# Substitutions in an antibody Fv directed at an S4 domain protein

The target is an RNA-binding S4 domain-containing protein from Alphaproteobacteria.

Target sequence (residues cited without a prefix): MTDTPTLRLDVWLWRTRFFKTRALSGTYIRKRGVRLTRNGQTRRVNKPGTAICVGDVVTLARGAHIRTVEVLDLGTRRGPAEEAAAMYTTLETDT

Starting Fv (heavy chain H: and light chain L:, each numbered sequentially): VH: EVQLLESGGGLVQPGGSLRLSCAASGFSVSKAEMSWVRQAPGKGLEWVSSINEDRDYKYYADSVKGRFTISRDNSKNTLYLQMNSLRAEDTAVYYCARLFGLDLAYLRPIQVWGQGTTVTVSS VL: QAVLTQPASLSASPGASASLTCTLRSGISVGSKMVYWYQQKPGSPPQYLLRYRSDSSKQQGSGVPSRFSGSKDASANAGILLISGLQSEDEADYYCMILHGRSIVFGGGTKLTVL

In silico complex, binder last:
Amino acid sequence: MTDTPTLRLDVWLWRTRFFKTRALSGTYIRKRGVRLTRNGQTRRVNKPGTAICVGDVVTLARGAHIRTVEVLDLGTRRGPAEEAAAMYTTLETDT
Amino acid sequence: EVQLLESGGGLVQPGGSLRLSCAASGFSVSKAEMSWVRQAPGKGLEWVSSINEDRDYKYYADSVKGRFTISRDNSKNTLYLQMNSLRAEDTAVYYCARLFGLDLAYLRPIQVWGQGTTVTVSS
Amino acid sequence: QAVLTQPASLSASPGASASLTCTLRSGISVGSKMVYWYQQKPGSPPQYLLRYRSDSSKQQGSGVPSRFSGSKDASANAGILLISGLQSEDEADYYCMILHGRSIVFGGGTKLTVL
Repeated sequence: MTDTPTLRLDVWLWRTRFFKTRALSGTYIRKRGVRLTRNGQTRRVNKPGTAICVGDVVTLARGAHIRTVEVLDLGTRRGPAEEAAAMYTTLETDT
Repeated sequence: EVQLLESGGGLVQPGGSLRLSCAASGFSVSKAEMSWVRQAPGKGLEWVSSINEDRDYKYYADSVKGRFTISRDNSKNTLYLQMNSLRAEDTAVYYCARLFGLDLAYLRPIQVWGQGTTVTVSS
Repeated sequence: QAVLTQPASLSASPGASASLTCTLRSGISVGSKMVYWYQQKPGSPPQYLLRYRSDSSKQQGSGVPSRFSGSKDASANAGILLISGLQSEDEADYYCMILHGRSIVFGGGTKLTVL
């Protein structure tokens, strides 16, 4: 049993402003899936309610680009853009 | 090899200004959150400022807000800290650092610290 | 009240273990935080050791011996750096760090002496 706070993936992607609404976030997760890396293991998730935590790596497509980010903070709300940007860090895929 | 090299420190009178530089190699500063961390003589580490990779949002410790400005020049792969209205308590070694990130190919932390540059604010 | 509190000093014998604590201010739960740890030797920049949120969310820095490990004491609201099998080279200053809102916060540091 872990003692660690988690947050729904659809909520986090909305709080971080990857999606304008939680409904769009949930639809994306169901239809396209999101890659979630935890403890060195990567899996595809399609459930909007998938629990994520600080330290997870999330990979999703935004337009023509693949975004891979590490979760730094779960947040408490969908705040201004600079608050949202502090909740993750962008990761390099190669070199 | 990933490296950060600070420069621009020196002796300055209270109220003066300095600009610190941090030249990066082995990665692009435009794609990383970059930070300045300082350490006063005989004291602990104190975060000063960060600039994130997503739209260059800038964050500052309360102790330096309004006096310091973080920036970067992507064509030179260089991070800057403009320090104005310097005070004796700003005396410290200033480190340039990348504090967050993972190498996705190896899932290993990417954390890099420079060697530091010394700023002394004294009459 | 400081956001992170570390004891100023700690001593331990070679071969023993040291447990370095990093206590979070009331109102900030250690359970929600990734706790980062750094080692600093005199005249050198800090070096990253490891980070720990939980056993399923942790990372060791490159080249950091496995005798360094992270954990948490939820009842004390603290992150913990455990150094087992202490060696003379482990004598150093140790800092914890967390991300708190839009700020990065370091603890005051613990000077570890190996006698």

All structures and binding outcomes described here are computed predictions, and none has been measured.

## 1. Leucine in place of L:Arg51

The framework residue L:Arg51 forms a salt bridge with the target's Glu70. With leucine here, the variant is far inferior by the score, and the starting design remains the incumbent, the best so far. No reliable binding arrangement emerges. The likely cause is that a hydrocarbon side chain cannot pair with the carboxylate.

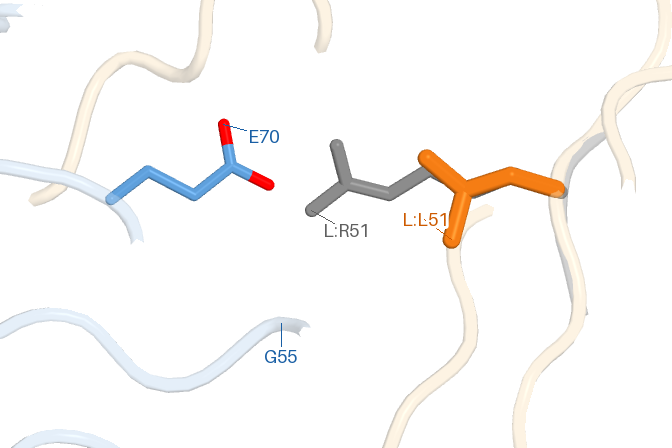
Leucine (orange) in place of L:Arg51 (gray), overlaid on the incumbent's pose, with target residues Gly55 and Glu70 (blue). Each close-up shows one of several predicted models, with close polar atoms joined by dashes; a bond that most other predictions lack is treated as absent in the text.

## 2. Glycine in place of H:Tyr106

H:Tyr106, in CDR-H3, makes no lasting contact with the target. The glycine variant is predicted to bind more tightly and becomes the incumbent. Glycine makes no lasting contact either, but H:Glu53 gains a hydrogen bond to Thr89. The benefit seems indirect: removing the ring or freeing the backbone may let the loops settle better.

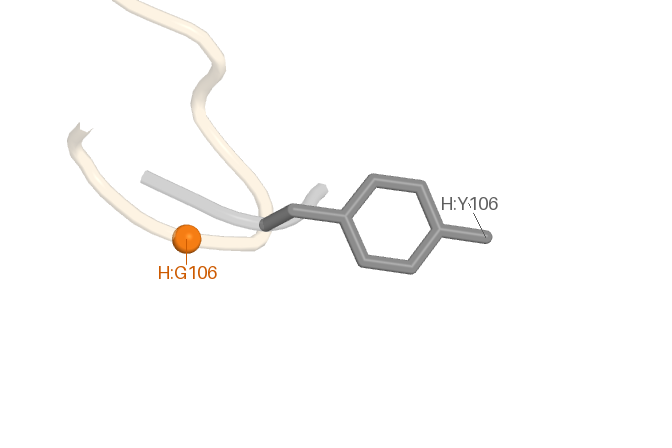
Glycine in place of H:Tyr106, with no target residue near enough to show.

## 3. Aspartate in place of H:Tyr59, tyrosine in place of L:Ser32

H:Tyr59, in CDR-H2, lies against Glu82 and Ala86 and hydrogen-bonds to the Glu82 backbone. L:Ser32, in CDR-L1, only grazes Pro5 and Val54. The double variant is inferior by the score, and neither substitution is kept. L:Tyr32 rests on Pro5, while H:Asp59 loses hold of the target. A short, acidic side chain probably suits this acidic helix poorly, although the two effects cannot be separated.

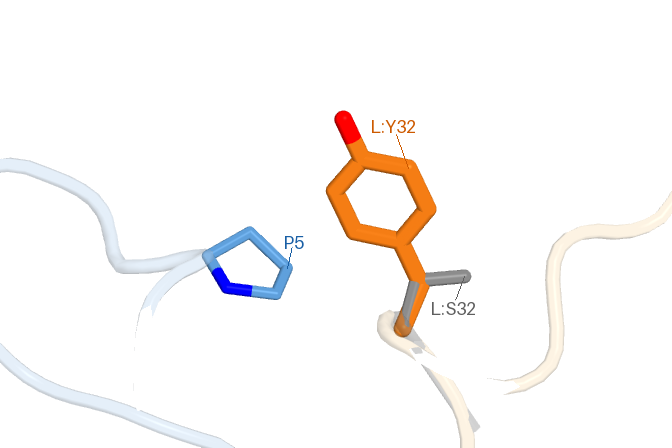
Tyrosine in place of L:Ser32, beside the target's Pro5.

## 4. Threonine in place of L:Arg51

A small polar residue now replaces the arginine that pairs with Glu70. This variant is predicted to bind far more weakly, so the incumbent stands. Threonine finds no stable partner, and the Fv sits differently on the target. Taken with the leucine result, this suggests that the position needs arginine's charge and reach.

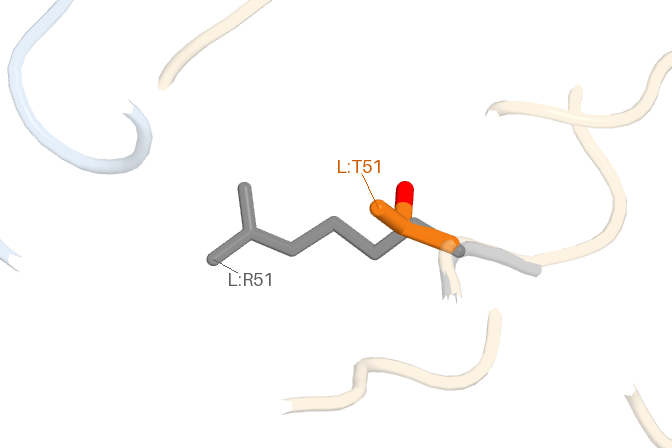
Threonine in place of L:Arg51, with the incumbent overlaid on the new pose and no target residue near enough to show.

## 5. Valine in place of L:Gly31

L:Gly31, in CDR-L1, makes only glancing contact with Pro5. The valine variant is about level with the incumbent by the score and is not retained. Valine does pack against the proline ring, but this small nonpolar patch apparently adds little.

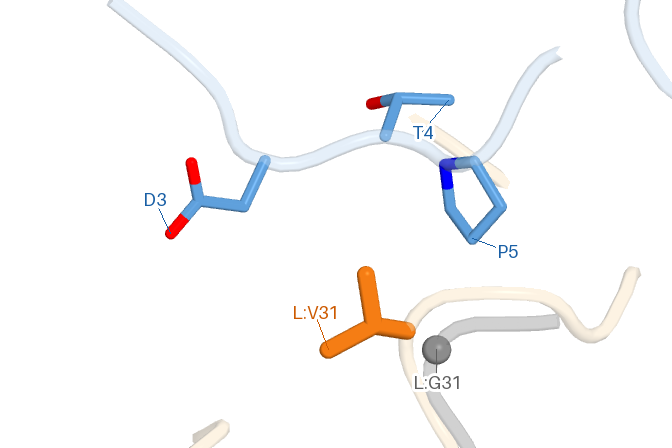
Valine in place of L:Gly31, with the target's Asp3, Thr4 and Pro5.

## 6. Threonine in place of H:Leu107

In the incumbent, H:Leu107 of CDR-H3 rests against Thr37 and Gly40. The threonine variant is predicted to bind more weakly and is set aside. The new residue merely brushes Gly40, and is probably too short to cover the surface that leucine reaches.

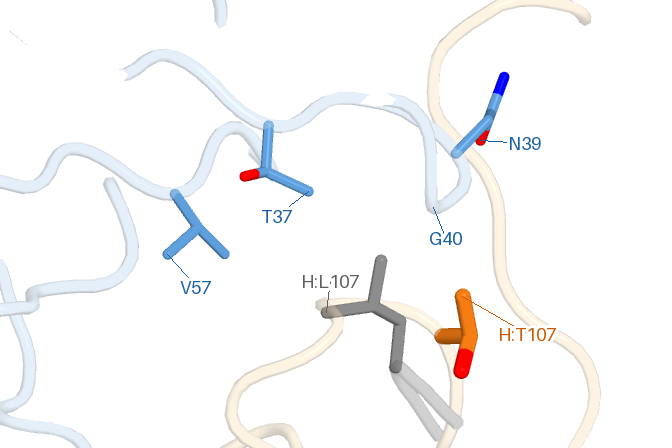
Threonine in place of H:Leu107, with the target's Thr37, Asn39, Gly40 and Val57.

## 7. Tyrosine in place of L:Met34

L:Met34, in CDR-L1, makes a nonpolar contact with Val54. Tyrosine leaves the variant far inferior by the score, and methionine stays. The modelled complex is too uncertain for new contacts to be assigned. One possibility is that a broad, rigid ring cannot fit where the flexible methionine does.

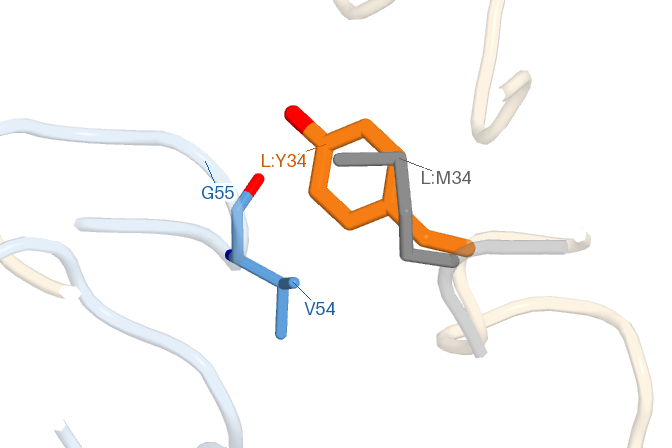
Tyrosine in place of L:Met34, overlaid on the incumbent's pose, with the target's Val54 and Gly55.

## 8. Histidine in place of H:Tyr59

A smaller aromatic residue replaces the tyrosine that covers Glu82 and Ala86 and bonds to the Glu82 backbone. The variant is predicted to bind far more weakly and is dropped. It has no dependable pose. Histidine, like aspartate in variant 3, plausibly lacks the length to combine packing on the helix with that hydrogen bond.

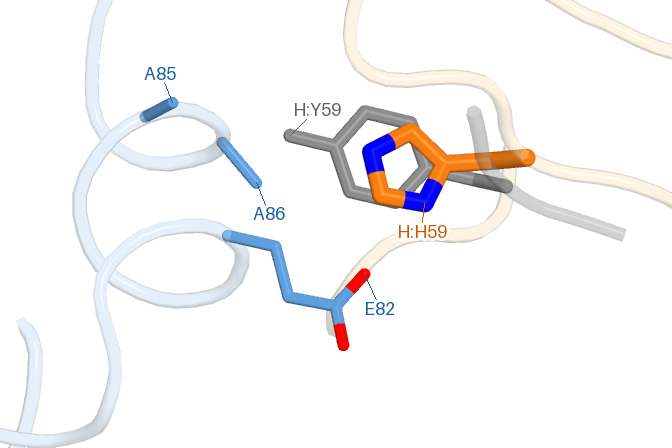
Histidine in place of H:Tyr59, with the target's Glu82, Ala85 and Ala86.

## 9. Isoleucine in place of H:Asn52

H:Asn52, in CDR-H2, only just reaches Ala85. By the score, the isoleucine variant is far inferior, leaving the incumbent unchanged. Isoleucine touches Ala85 just as lightly, and elsewhere L:Ala74 comes to lie against Met1. These contacts do not explain so large a loss.

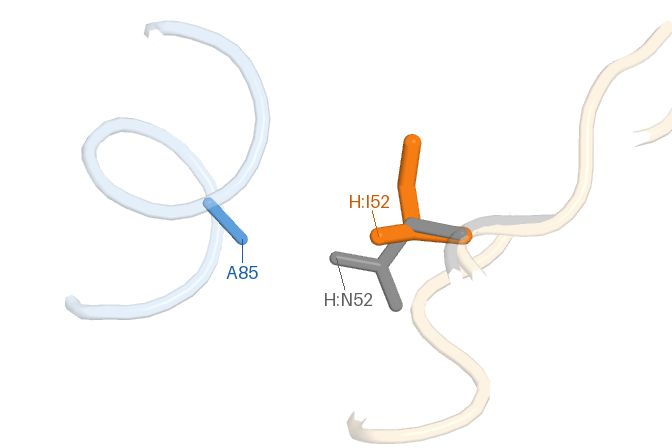
Isoleucine in place of H:Asn52, beside the target's Ala85.

## 10. Arginine in place of H:Leu104

H:Leu104, in CDR-H3, lies across Thr68, Leu91, Glu92 and Thr93. The arginine variant is predicted to bind about as tightly as the incumbent and is not adopted. Arginine only skims Glu92 and Thr95, and H:Glu53 loses its packing against Thr89. Leucine's broad contact thus seems to matter less than its extent suggests.

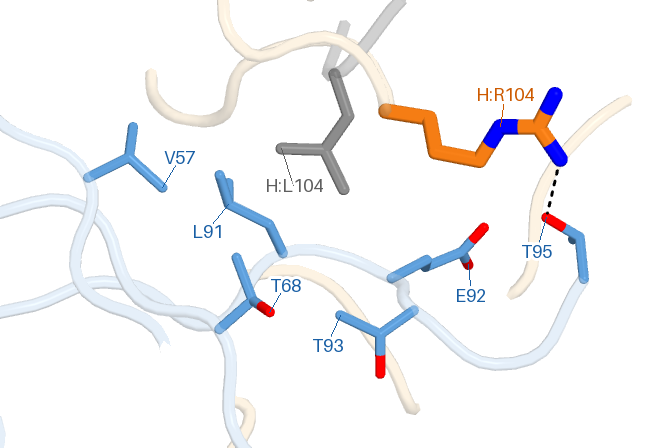
Arginine in place of H:Leu104, with the target's Val57, Thr68, Leu91, Glu92, Thr93 and Thr95.

## 11. Lysine in place of H:Asn52

A long, positively charged side chain replaces the asparagine that grazes Ala85. The variant is superior by the score and becomes the incumbent. Lysine packs against Ala85 and hydrogen-bonds to the backbones of Ala85 and Tyr88, while H:Glu53 loses its bond to Thr89. Carbonyl groups near the end of a helix often lack partners, and lysine probably gains by reaching them with its ammonium group.

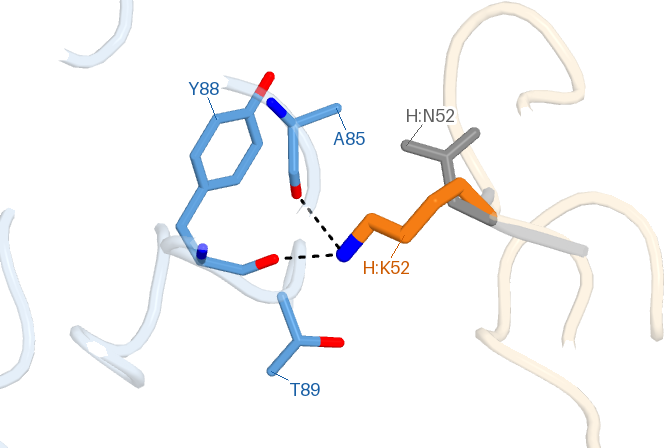
Lysine in place of H:Asn52, with the target's Ala85, Tyr88 and Thr89.

## 12. Glutamate in place of H:Leu104

In the new incumbent, H:Leu104 touches Thr68, Leu91 and Thr93. Glutamate leaves predicted binding essentially unchanged, and leucine is kept. The new side chain retains only the Thr93 contact, and L:Arg102 loses its salt bridge with Glu82. Tolerance of either charge suggests that position H:104 is fairly open to solvent.

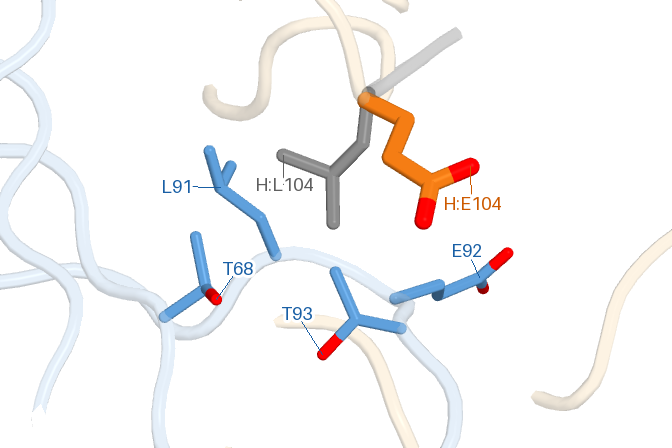
Glutamate in place of H:Leu104, with the target's Thr68, Leu91, Glu92 and Thr93.

## 13. Tyrosine in place of H:Leu107

Here the leucine lying against Thr37 and Gly40 gives way to an aromatic residue. The variant is comparable by the score, so the incumbent holds. Tyrosine covers Asn39 and Gly40 and hydrogen-bonds to the Asn39 backbone, while H:Leu104 trades Thr93 for Val57. Alongside the threonine result, this suggests that sufficient size matters more here than exact shape.

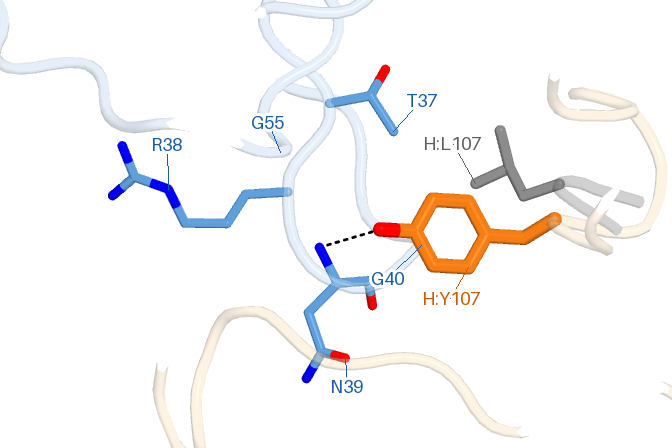
Tyrosine in place of H:Leu107, with the target's Thr37, Arg38, Asn39, Gly40 and Gly55.

## 14. Tyrosine in place of L:Gly31

A large side chain is added where glycine scarcely meets Pro5. The variant is predicted to bind about as tightly as the incumbent and is not carried forward. Tyrosine lies against Met1 and Pro5 and hydrogen-bonds to the Met1 backbone. As with valine, added contact brings no clear gain, perhaps because the target's N-terminus is mobile.

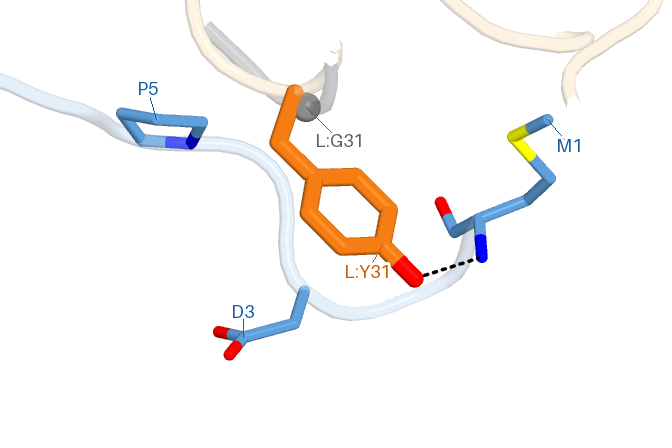
Tyrosine in place of L:Gly31, with the target's Met1, Asp3 and Pro5.

## 15. Isoleucine in place of H:Lys52, methionine in place of L:Arg53

H:Lys52 touches Ala85 and bonds to the Ala85 and Tyr88 backbones. L:Arg53, in CDR-L2, lies along Thr4, Cys53 and Val54 and bonds to the Val54 backbone. The double variant is roughly equivalent by the score, and neither substitution is kept.

Those hydrogen bonds disappear, as does the packing of H:Glu53 against Thr89. Isoleucine still rests on Ala85, and methionine on Thr4 and Val54. The contacts do not explain the contrast with variant 9; methionine may compensate for isoleucine, but it is never tested alone.

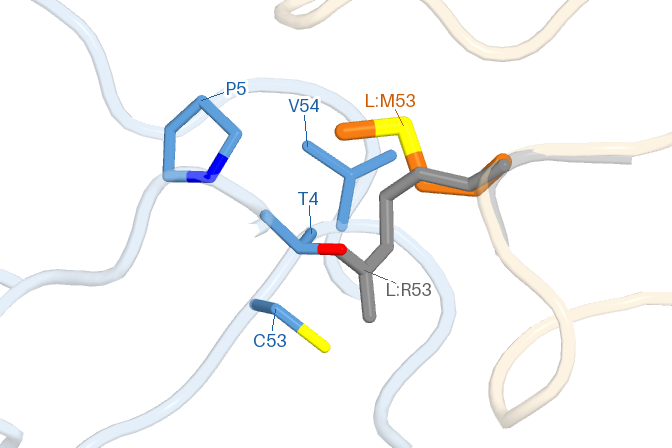
Methionine in place of L:Arg53, with the target's Thr4, Pro5, Cys53 and Val54.

## 16. Tyrosine in place of both H:Glu33 and L:Arg53

H:Glu33, in CDR-H1, lightly touches Leu72, Tyr88 and Thr89. L:Arg53 covers Thr4, Cys53 and Val54 and bonds to the Val54 backbone. The variant is predicted to bind more tightly and takes over as incumbent.

H:Tyr33 packs against Leu72. L:Tyr53 keeps arginine's packing partners but hydrogen-bonds to the Pro5 backbone instead. Elsewhere, H:Glu53 regains its bond to Thr89, and L:Ser54 meets Thr4. Aromatic rings plausibly suit both largely nonpolar patches, but neither substitution can be credited separately.

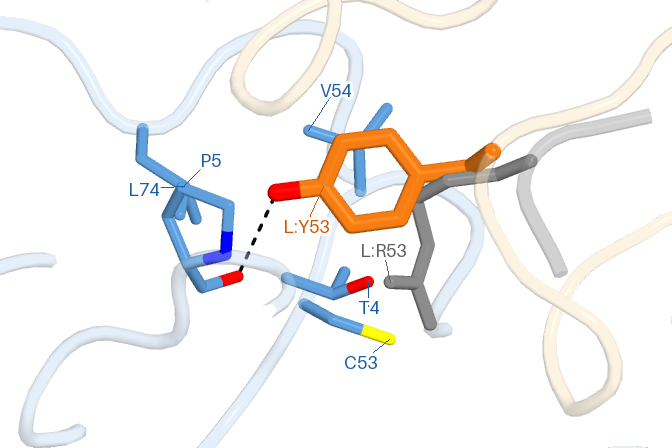
Tyrosine in place of L:Arg53, with the target's Thr4, Pro5, Cys53, Val54 and Leu74.

## The resulting design and the target's preferences

Variant 16 is the best overall and is predicted to bind far more tightly than the starting Fv. It differs from the start by H:Tyr33, H:Lys52, H:Gly106 and L:Tyr53.

Final sequence: VH: EVQLLESGGGLVQPGGSLRLSCAASGFSVSKAYMSWVRQAPGKGLEWVSSIKEDRDYKYYADSVKGRFTISRDNSKNTLYLQMNSLRAEDTAVYYCARLFGLDLAGLRPIQVWGQGTTVTVSS VL: QAVLTQPASLSASPGASASLTCTLRSGISVGSKMVYWYQQKPGSPPQYLLRYYSDSSKQQGSGVPSRFSGSKDASANAGILLISGLQSEDEADYYCMILHGRSIVFGGGTKLTVL

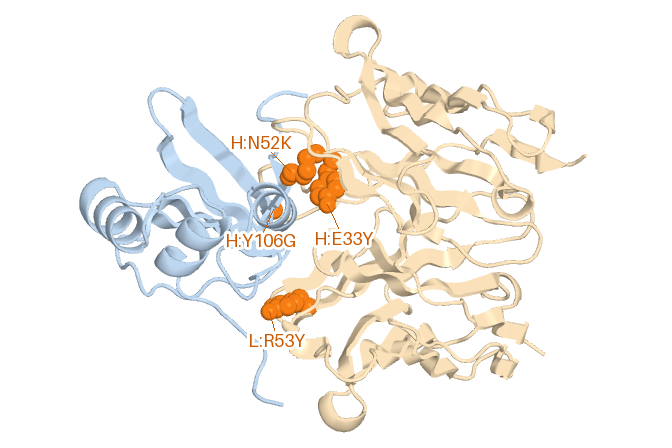
The final complex, with the target pale blue, the binder pale orange and the side chains that differ from the start as orange spheres.

The predictions favor a long, positive side chain at L:51 to pair with Glu70, flexible methionine at L:34 against Val54, and tyrosine at H:59 along the helix bearing Glu82. They also favor lysine at H:52 to reach the Ala85 and Tyr88 backbones, glycine at H:106, and a sizeable residue such as leucine or tyrosine at H:107. Tyrosines at H:33 and L:53 are favored as a pair.

Other modelled contacts are untested by substitution. H:Phe100 and L:Leu99 gather around Leu72, and H:Leu102 meets Glu70 and Leu91. H:Glu53 bonds to Thr89 and Thr90, and H:Asp54 to Arg67 and Tyr88.

The predictions are largely indifferent to charge at H:104 and to added bulk at L:31. They argue against short, neutral residues at L:51, a bulky ring at L:34, shorter side chains at H:59 or H:107, and isoleucine as a lone substitution at H:52.